Designing a nanobody against peptide chain release factor 1

The target is peptide chain release factor 1 from Gammaproteobacteria.

Target sequence: MKPSIVAKLEALHERHEEVQALLGDAQTIADQERFRALSREYAQLSDVSRCFTDWQQVQEDIETAQMMLDDPEMREMAQDELREAKEKKRATGTAITGSVATKRS

Starting nanobody, numbered sequentially rather than by an antibody scheme: EVQLVESGGGVVQPGRSLRLSCAASGFTSPFSVTHWVRQAPGKGLEWIGLILDHGIINYNPSLKSLVTISRDDSTNTLYLQMNSLRAEDTAIYYCARVVNDGGGGFSEYWGKGTLVTVSS

The two are predicted to dock like this:
């Protein structure tokens, strides 16, 4: 996945976490207009944020499987895990690309 | 098919407690913010509190000592416990939910409300 797309997804994920924290702040509920807007933003960002987190997990799984290839006793299992992780990477990357292409104002 | 249904309202005496329920059905997205809101006669909407999909709860500071929000995931039901009720708590009580719509946007749903009347 292109570095510029990864950077954008990371920013959206960070914003989602920020919105979650603001919704947990008592001052936010006192301002009804702001609270309602943050609730909408939380819902909007949740799909992309989850997809990005899933993609990051797949990257970690690939790294783990690659380290297992260095262990002769684990080699066959590591090759199977690496194949599965690469399939998930392709599927997750496709899902993220679809989500990012649909911008919200 | 997507529904939020409030229940538990009615006429109660001042000083009593009351527990309201919000039953949710037909929601497919796990990403949500759910609110309790009330509207007293002749007044605007007043937000009581909220619960996020993963369980963080926050309250209107002016009501925090009087209300408790809880959730039963096995029944998809949200609760509002109200204590030491006064006449000014007379209102229609709504639950409302904002969910991800699957396309990077959101959808907002409201129940029909349940009337609470605090009267001697």
């Amino acid at each position: 996945m292109k570095p510029s797309i990864v950077a954008k997804l990371e920013a959206l994920h960070e914003r989602h976490e920020e919105v979650q924290a603001l919704l947990g702040d008592a001052q936010t509920i006192a301002d009804q207009e702001r609270f309602r807007a943050l609730s909408r933003e939380y819902a909007q960002l949740s799909d992309v944020s989850r997809c990005f987190t899933d993609w990051q997990q797949v990257q970690e799984d690939i790294e783990t499987a690659q380290m297992m290839l260095d262990d002769p006793e684990m080699r066959e299992m590591a090759q199977d895990e690496l194949r599965e992780a690469k399939e998930k990477k392709r599927a997750t990357g496709t899902a993220i690309t679809g989500s990012v292409a649909t911008k919200r104002s | 098919e997507v529904q939020l249904v409030e229940s538990g309202g009615g006429v109660v005496q001042p000083g009593r407690s009351l527990r309201l329920s919000c039953a949710a059905s037909g929601f497919t997205s796990p990403f949500s913010v759910t609110h309790w809101v009330r509207q007293a006669p002749g007044k605007g909407l007043e937000w009581i509190g909220l619960i996020l999909d993963h369980g963080i709860i926050n309250y209107n500071p002016s009501l925090k000592s009087l209300v408790t929000i809880s959730r039963d995931d096995s029944t998809n039901t949200l609760y509002l416990q109200m204590n030491s009720l006064r006449a000014e708590d007379t209102a229609i009580y709504y639950c409302a939910r904002v969910v991800n719509d699957g396309g990077g946007g959101f959808s907002e749903y409201w129940g029909k409300g349940t009337l609470v009347t605090v009267s001697s």

None of these binders has been made or assayed, so every structure and binding effect here is a prediction.

Q: What happens when the starting binder takes V33T in CDR1 and G105Y in CDR3?

A: Predicted affinity is lower. The binder's V33 rests against the target's S39 and Y42, while G105 only grazes the target's Q44. Threonine brings a polar group to a nonpolar position, and tyrosine adds bulk to a run of glycines. Either could be costly, but the mutant cannot be placed reliably on the target, so its contacts are unknown.

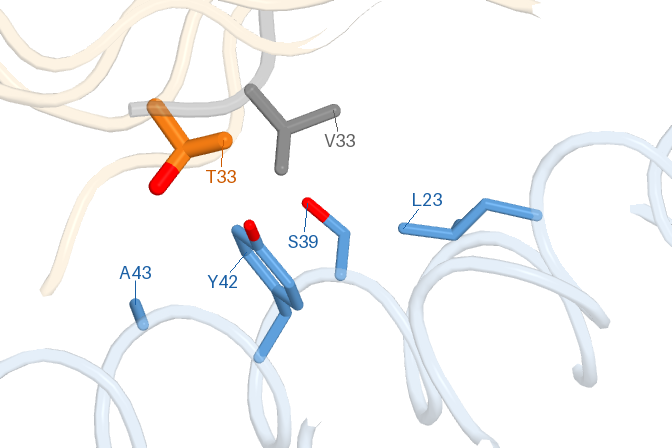
V33T beside the target's S39 and Y42, with the old side chain in gray, the new one in orange and target residues in blue. Each close-up shows one of several predicted models, with close polar atoms joined by dashes; the description keeps to bonds found in a majority of the models.

Q: How does F106M, in CDR3, compare with the starting design?

A: It comes out behind in the prediction. The binder's F106 lies against the target's R40 and Q44. Methionine is also long and hydrophobic, but may occupy that space without the benefit of a flat, rigid ring. No trustworthy bound structure emerges to check this idea.

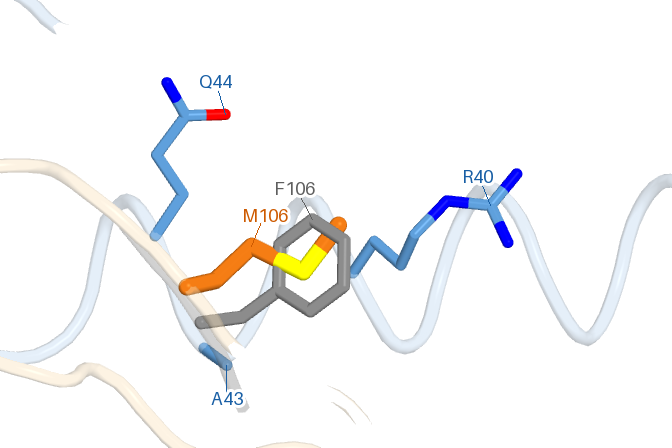
F106M with the target's R40, A43 and Q44.

Q: What does D53W do in CDR2?

A: It lowers predicted affinity, leaving the start as the best design so far. The binder's D53 accepts a hydrogen bond from the target's Y42. Tryptophan cannot take over that role and needs far more room, a plausible explanation, although how this mutant sits on the target is uncertain.

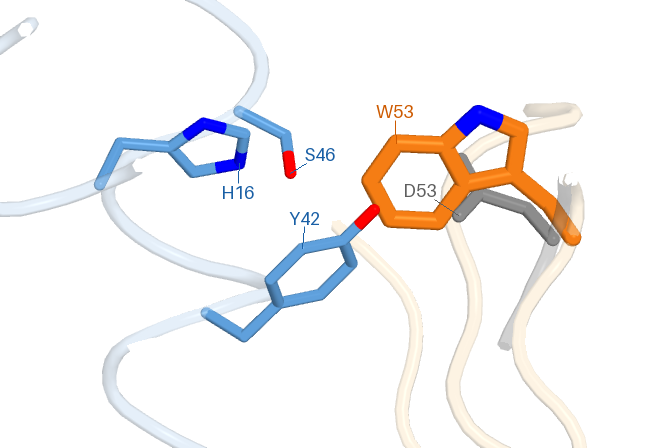
D53W laid onto the earlier design's pose, near the target's H16, Y42 and S46.

Q: Suppose I56V in CDR2 is paired with F106A in CDR3. Which way does the prediction go?

A: Predicted affinity is much higher, and both edits are carried forward in the new best design so far. Each side chain actually touches less: V56 only brushes the target's Q20, where I56 is well seated, and A106 keeps the target's R40 but gives up Q44. The gains lie elsewhere, as the binder's F31 meets the target's D47, and its D53 and N100 form hydrogen bonds to the target's S46 and D47, respectively. Trimming bulk may let the loops settle better, but neither edit can be credited alone.

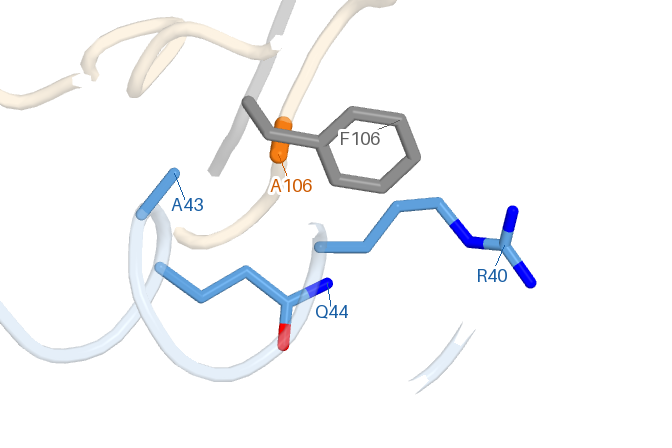
F106A beside the target's R40, A43 and Q44.

Q: On this new background, what follows from V56L in CDR2 with G105N in CDR3?

A: The mutant falls behind in the prediction. L56 trades a faint contact with the target's Q20 for an equally faint one with G24, while N105 hydrogen bonds to the target's Q44, which glycine hardly reaches. However, the binder's D53 and H54 lose their respective hydrogen bonds to the target's S46 and Y42, which probably outweighs the gain.

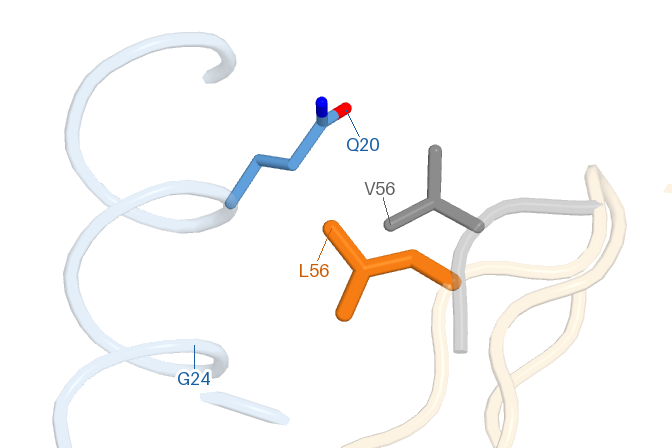
V56L with the target's Q20 and G24.

Q: How do two conservative CDR1 edits, F31Y and V33I, fare together?

A: Their predicted affinity is lower than that of the best design so far. Y31 covers the target's S46, D47 and R50 just as phenylalanine does, and I33 reaches the target's S39 as well as Y42. The binder's D53, though, loses its hydrogen bond to the target's S46. The added bulk may nudge CDR2, but the edited residues' own contacts do not explain the result.

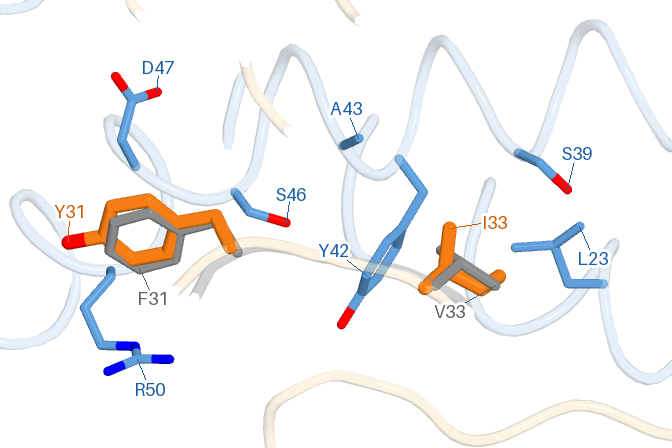
F31Y and V33I among the target's S39, Y42, S46, D47 and R50.

Q: What about F31R in CDR1, combined with Y59I in CDR2?

A: This pair comes out behind in the prediction. R31 retains phenylalanine's contacts with the target's S46 and R50 but not D47, and brings its positive charge close to that of R50. Hydrogen bonds from the binder's D53 and N100 to the target's S46 and D47 also disappear. Position 59 scarcely meets the target's I29 either way, so repulsion is the likelier cause, though it is not isolated.

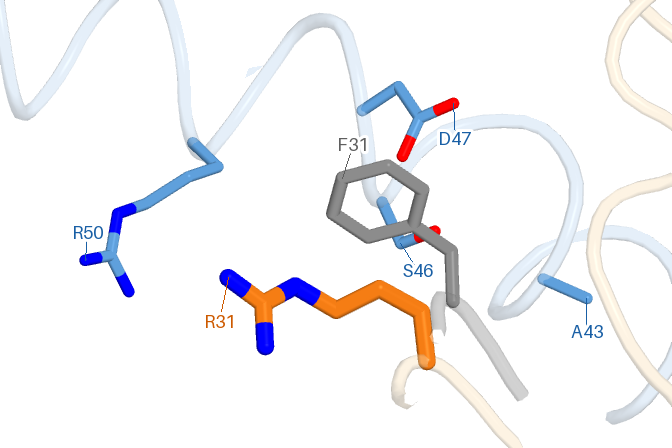
F31R near the target's S46, D47 and R50.

Q: What is the effect of exchanging one ring for another in CDR2, with H54W?

A: Predicted affinity is far lower. The binder's H54 hydrogen bonds to the target's Q20 and Y42, whereas W54 makes neither bond and leans on the target's H16 and R50 instead. The neighboring binder residue D53 also stops packing against Y42. This spot seems to suit a compact polar group better than a large indole.

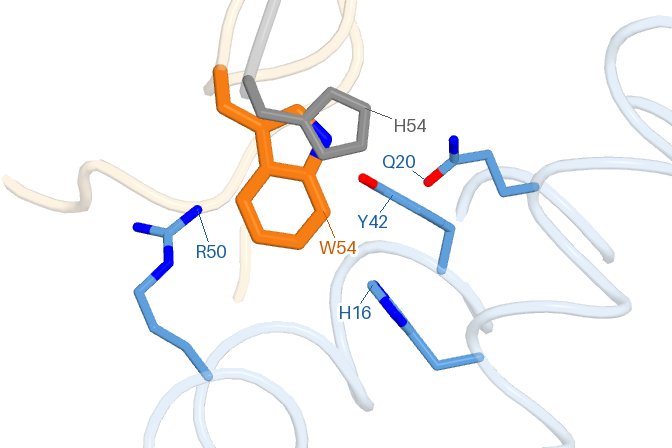
H54W with the target's H16, Q20, Y42 and R50.

Q: Where does a mutant with S32W in CDR1 and L52S in CDR2 land?

A: Far behind in the prediction. The binder's S32 sits just within reach of the target's Y42 and A43, and L52 nestles against the target's Q20 and Y42. Tryptophan could crowd the first site while serine strips hydrophobic contact from the second. With no dependable model of the mutant complex, both remain conjectures.

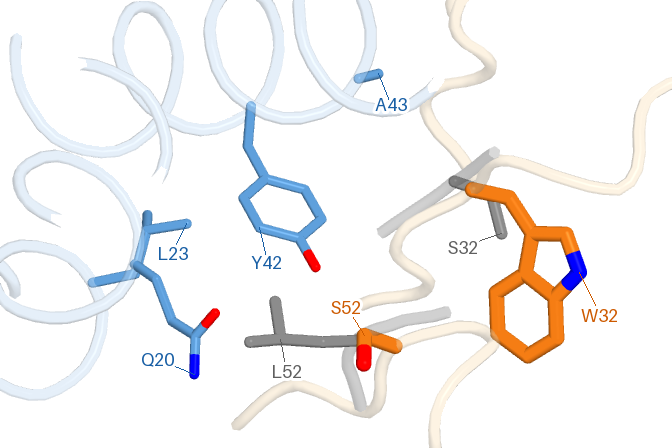
L52S and S32W laid onto the earlier design's pose, by the target's Q20, L23, Y42 and A43.

Q: What comes of V33Y in CDR1 together with A106Y in CDR3?

A: The mutant comes out far behind in the prediction. Y33 leaves valine's partner, the target's Y42, for A43, S46 and D47. Y106 extends beyond the target's R40 to A43 and Q44, and both tyrosines hydrogen bond to D47. Yet the binder shifts, and its F31 loses the target's S46, D47 and R50. The new rings apparently win their contacts by displacing a better arrangement.

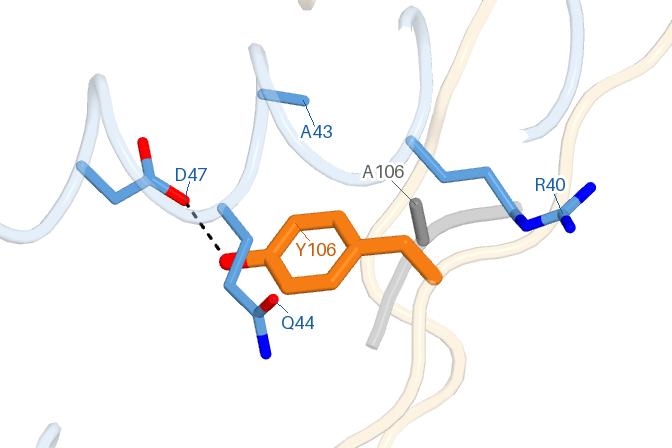
A106Y with the target's R40, A43, Q44 and D47.

Q: E108D keeps a negative charge in CDR3. What happens to predicted affinity?

A: Predicted affinity is much lower. The binder's E108 forms a salt bridge with the target's R36. Aspartate is one methylene shorter and may fail to span the gap, which would make reach as important as charge. The mutant's placement is too uncertain to confirm that.

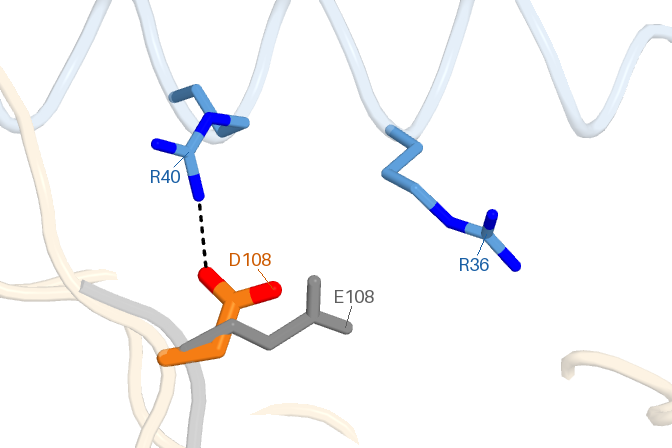
E108D beside the target's R36 and R40.

Q: How does the design respond to L52I in CDR2 and A106G in CDR3?

A: With far lower predicted affinity. I52 still meets the target's Q20 and Y42, but G106 only skims the target's R40, against which alanine rests. The binder's F31 loses the target's D47, and its D53 loses both its packing on the target's Y42 and its bond to S46. Altered branching at 52 or a looser loop at 106 could be responsible.

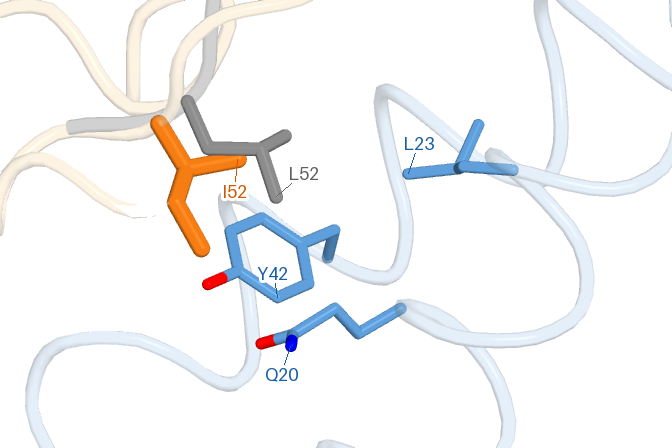
L52I near the target's Q20, L23 and Y42.

Q: What if two asparagines become hydrophobic, through N58V in CDR2 and N100F in CDR3?

A: The prediction puts this mutant far behind. The binder's N100 hydrogen bonds to the target's D47 and to the backbone of A43 and Q44. A phenyl ring cannot, and F100 lies against the target's S39, R40 and A43 instead. Position 58 moves from the target's G24 to Q20 and Y42. Losing the polar anchor probably matters, though the edits are not separated.

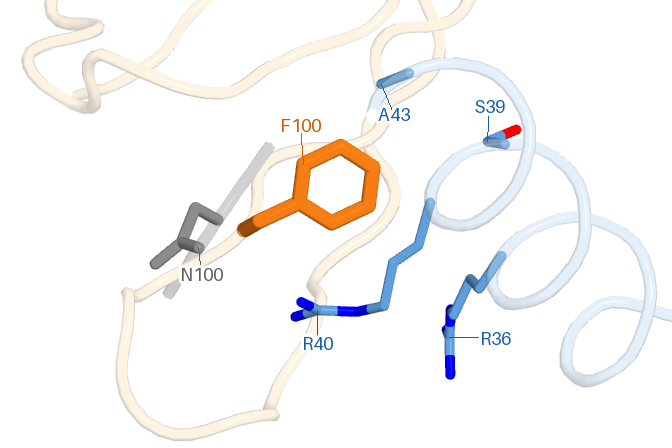
N100F near the target's S39, R40 and A43, with the old binder laid onto the new pose.

Q: How does F31H, alone in CDR1, turn out?

A: Predicted affinity is much lower. Whereas F31 spreads over the target's S46, D47 and R50, H31 finds no lasting contact. The binder's D53 and N100 also lose their bonds to S46 and D47. Alongside the tyrosine and arginine mutants, this suggests that the site favors a wholly nonpolar ring.

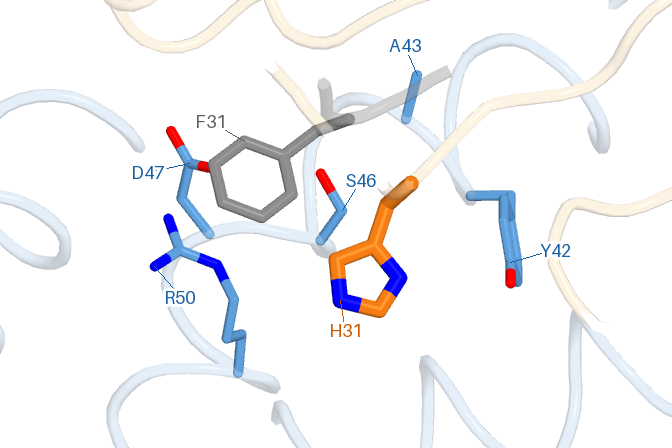
F31H with the target's S46, D47 and R50.

Q: What does swapping an amide for an acid, N100D, do in CDR3?

A: It leaves the mutant far behind in the prediction. D100 loses asparagine's hydrogen bonds and merely brushes the target's Q44, while the binder's H54 loses its bonds to the target's Q20 and Y42. Aspartate cannot donate hydrogen bonds as the amide does, and is probably repelled by the target's D47.

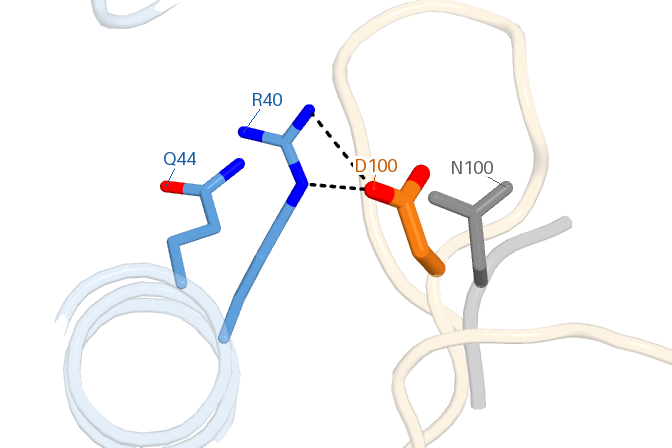
N100D by the target's R40 and Q44, with the old binder laid onto the new pose.

Q: And S32P, in CDR1?

A: Predicted affinity is lower. Proline presses against the target's Y42, A43 and S46, where serine makes little contact, but the binder's D53 loses its hydrogen bond to S46. The rigid ring may reshape the loop or intrude on that bond, costing more than the extra packing returns.

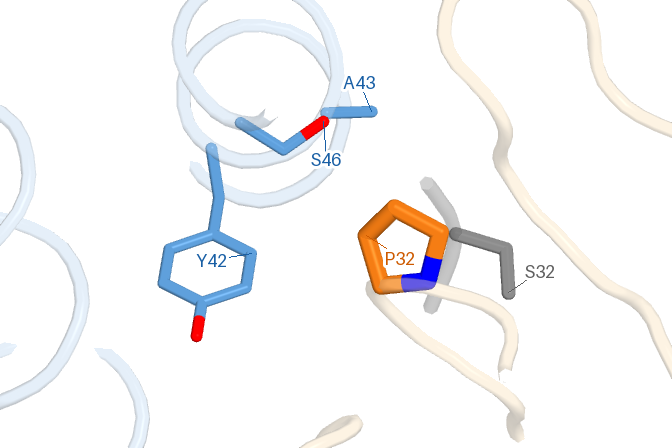
S32P beside the target's Y42, A43 and S46.

Q: What results from F31N in CDR1 with N100E in CDR3?

A: The pair comes out far behind in the prediction. E100 gains a salt bridge to the target's R40 and hydrogen bonds to Q44, but the binder now sits differently. The bond that N100 makes to the target's D47 is gone, and N31 only grazes the target's A43, away from phenylalanine's patch. The new salt bridge apparently cannot make up for those losses.

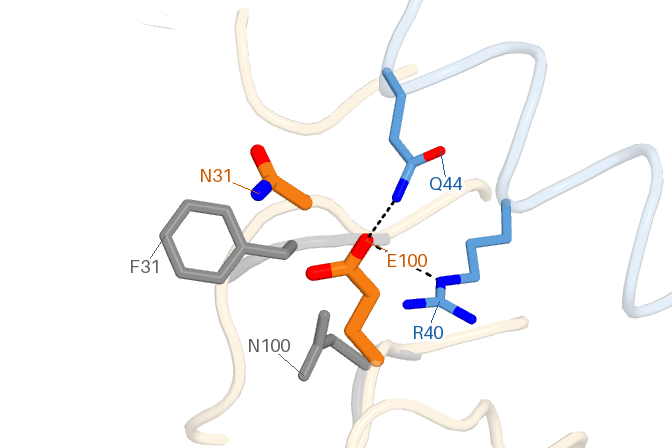
N100E and F31N with the target's R40 and Q44, the old binder laid onto the new pose.

Q: How does H54N, in CDR2, compare with the best design so far?

A: Predicted affinity is higher, and the edit is kept. N54 preserves histidine's hydrogen bond to the target's Q20, though not the one to Y42. The binder's N58 gains a bond to the backbone of the target's L23, and its W47 moves from the target's Q32 to I29, while its L50 and P61 lose contact with the target's L23 and A26. A smaller polar side chain may let CDR2 fit better, although this mixed exchange does not fully explain the gain.

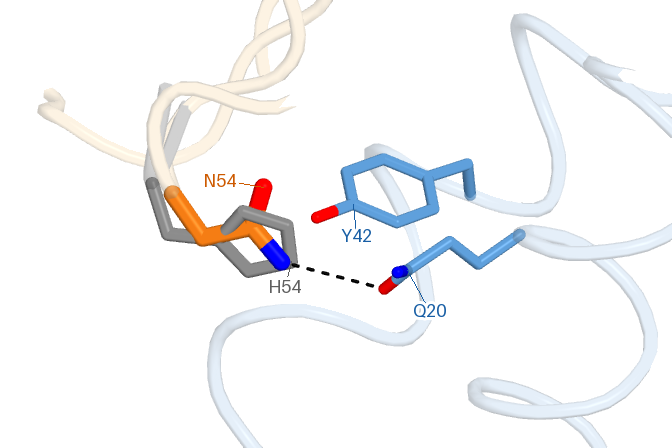
H54N with the target's Q20 and Y42.

The best design overall carries H54N, I56V and F106A. Its predicted affinity is much higher than that of the start, and its interface is modelled with moderate confidence.

Final sequence: EVQLVESGGGVVQPGRSLRLSCAASGFTSPFSVTHWVRQAPGKGLEWIGLILDNGVINYNPSLKSLVTISRDDSTNTLYLQMNSLRAEDTAIYYCARVVNDGGGGASEYWGKGTLVTVSS

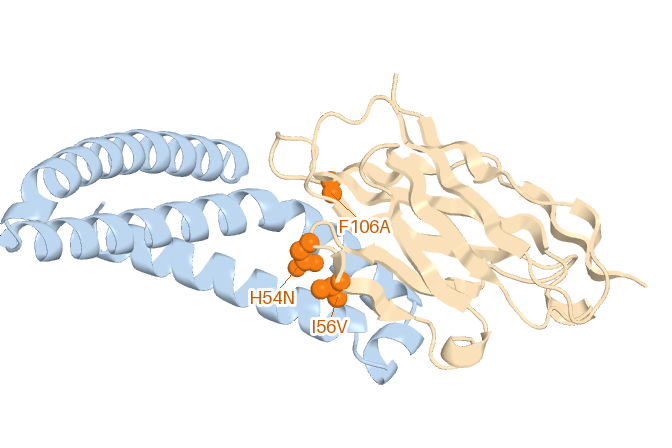
The whole final complex, with the target in pale blue, the binder in pale orange and the side chains that differ from the start as orange spheres.

Against this target, the predictions favor a binder that holds the target's helical face around Y42, S46, D47 and R50. On the binder, that means phenylalanine at 31 to cover the target's S46, D47 and R50, valine at 33 and leucine at 52 against the target's Y42, and aspartate at 53 to hydrogen bond with Y42 and S46. Asparagine at 100 supplies a neutral amide for the target's D47 and nearby backbone, and glutamate at 108 reaches the target's R36. A compact polar residue suits 54, facing the target's Q20, while the binder's H35, W47 and L50 surround the target's F35. Valine at 56 and alanine at 106 are favored as a pair.

The predictions disfavor tryptophan at 53 or 54, more polar replacements at 31, an acid at 100 and a shorter acid at 108. They also argue against adding local contacts at the expense of existing ones, especially the bond from the binder's D53 to the target's S46, which many of the lower-ranked mutants lose.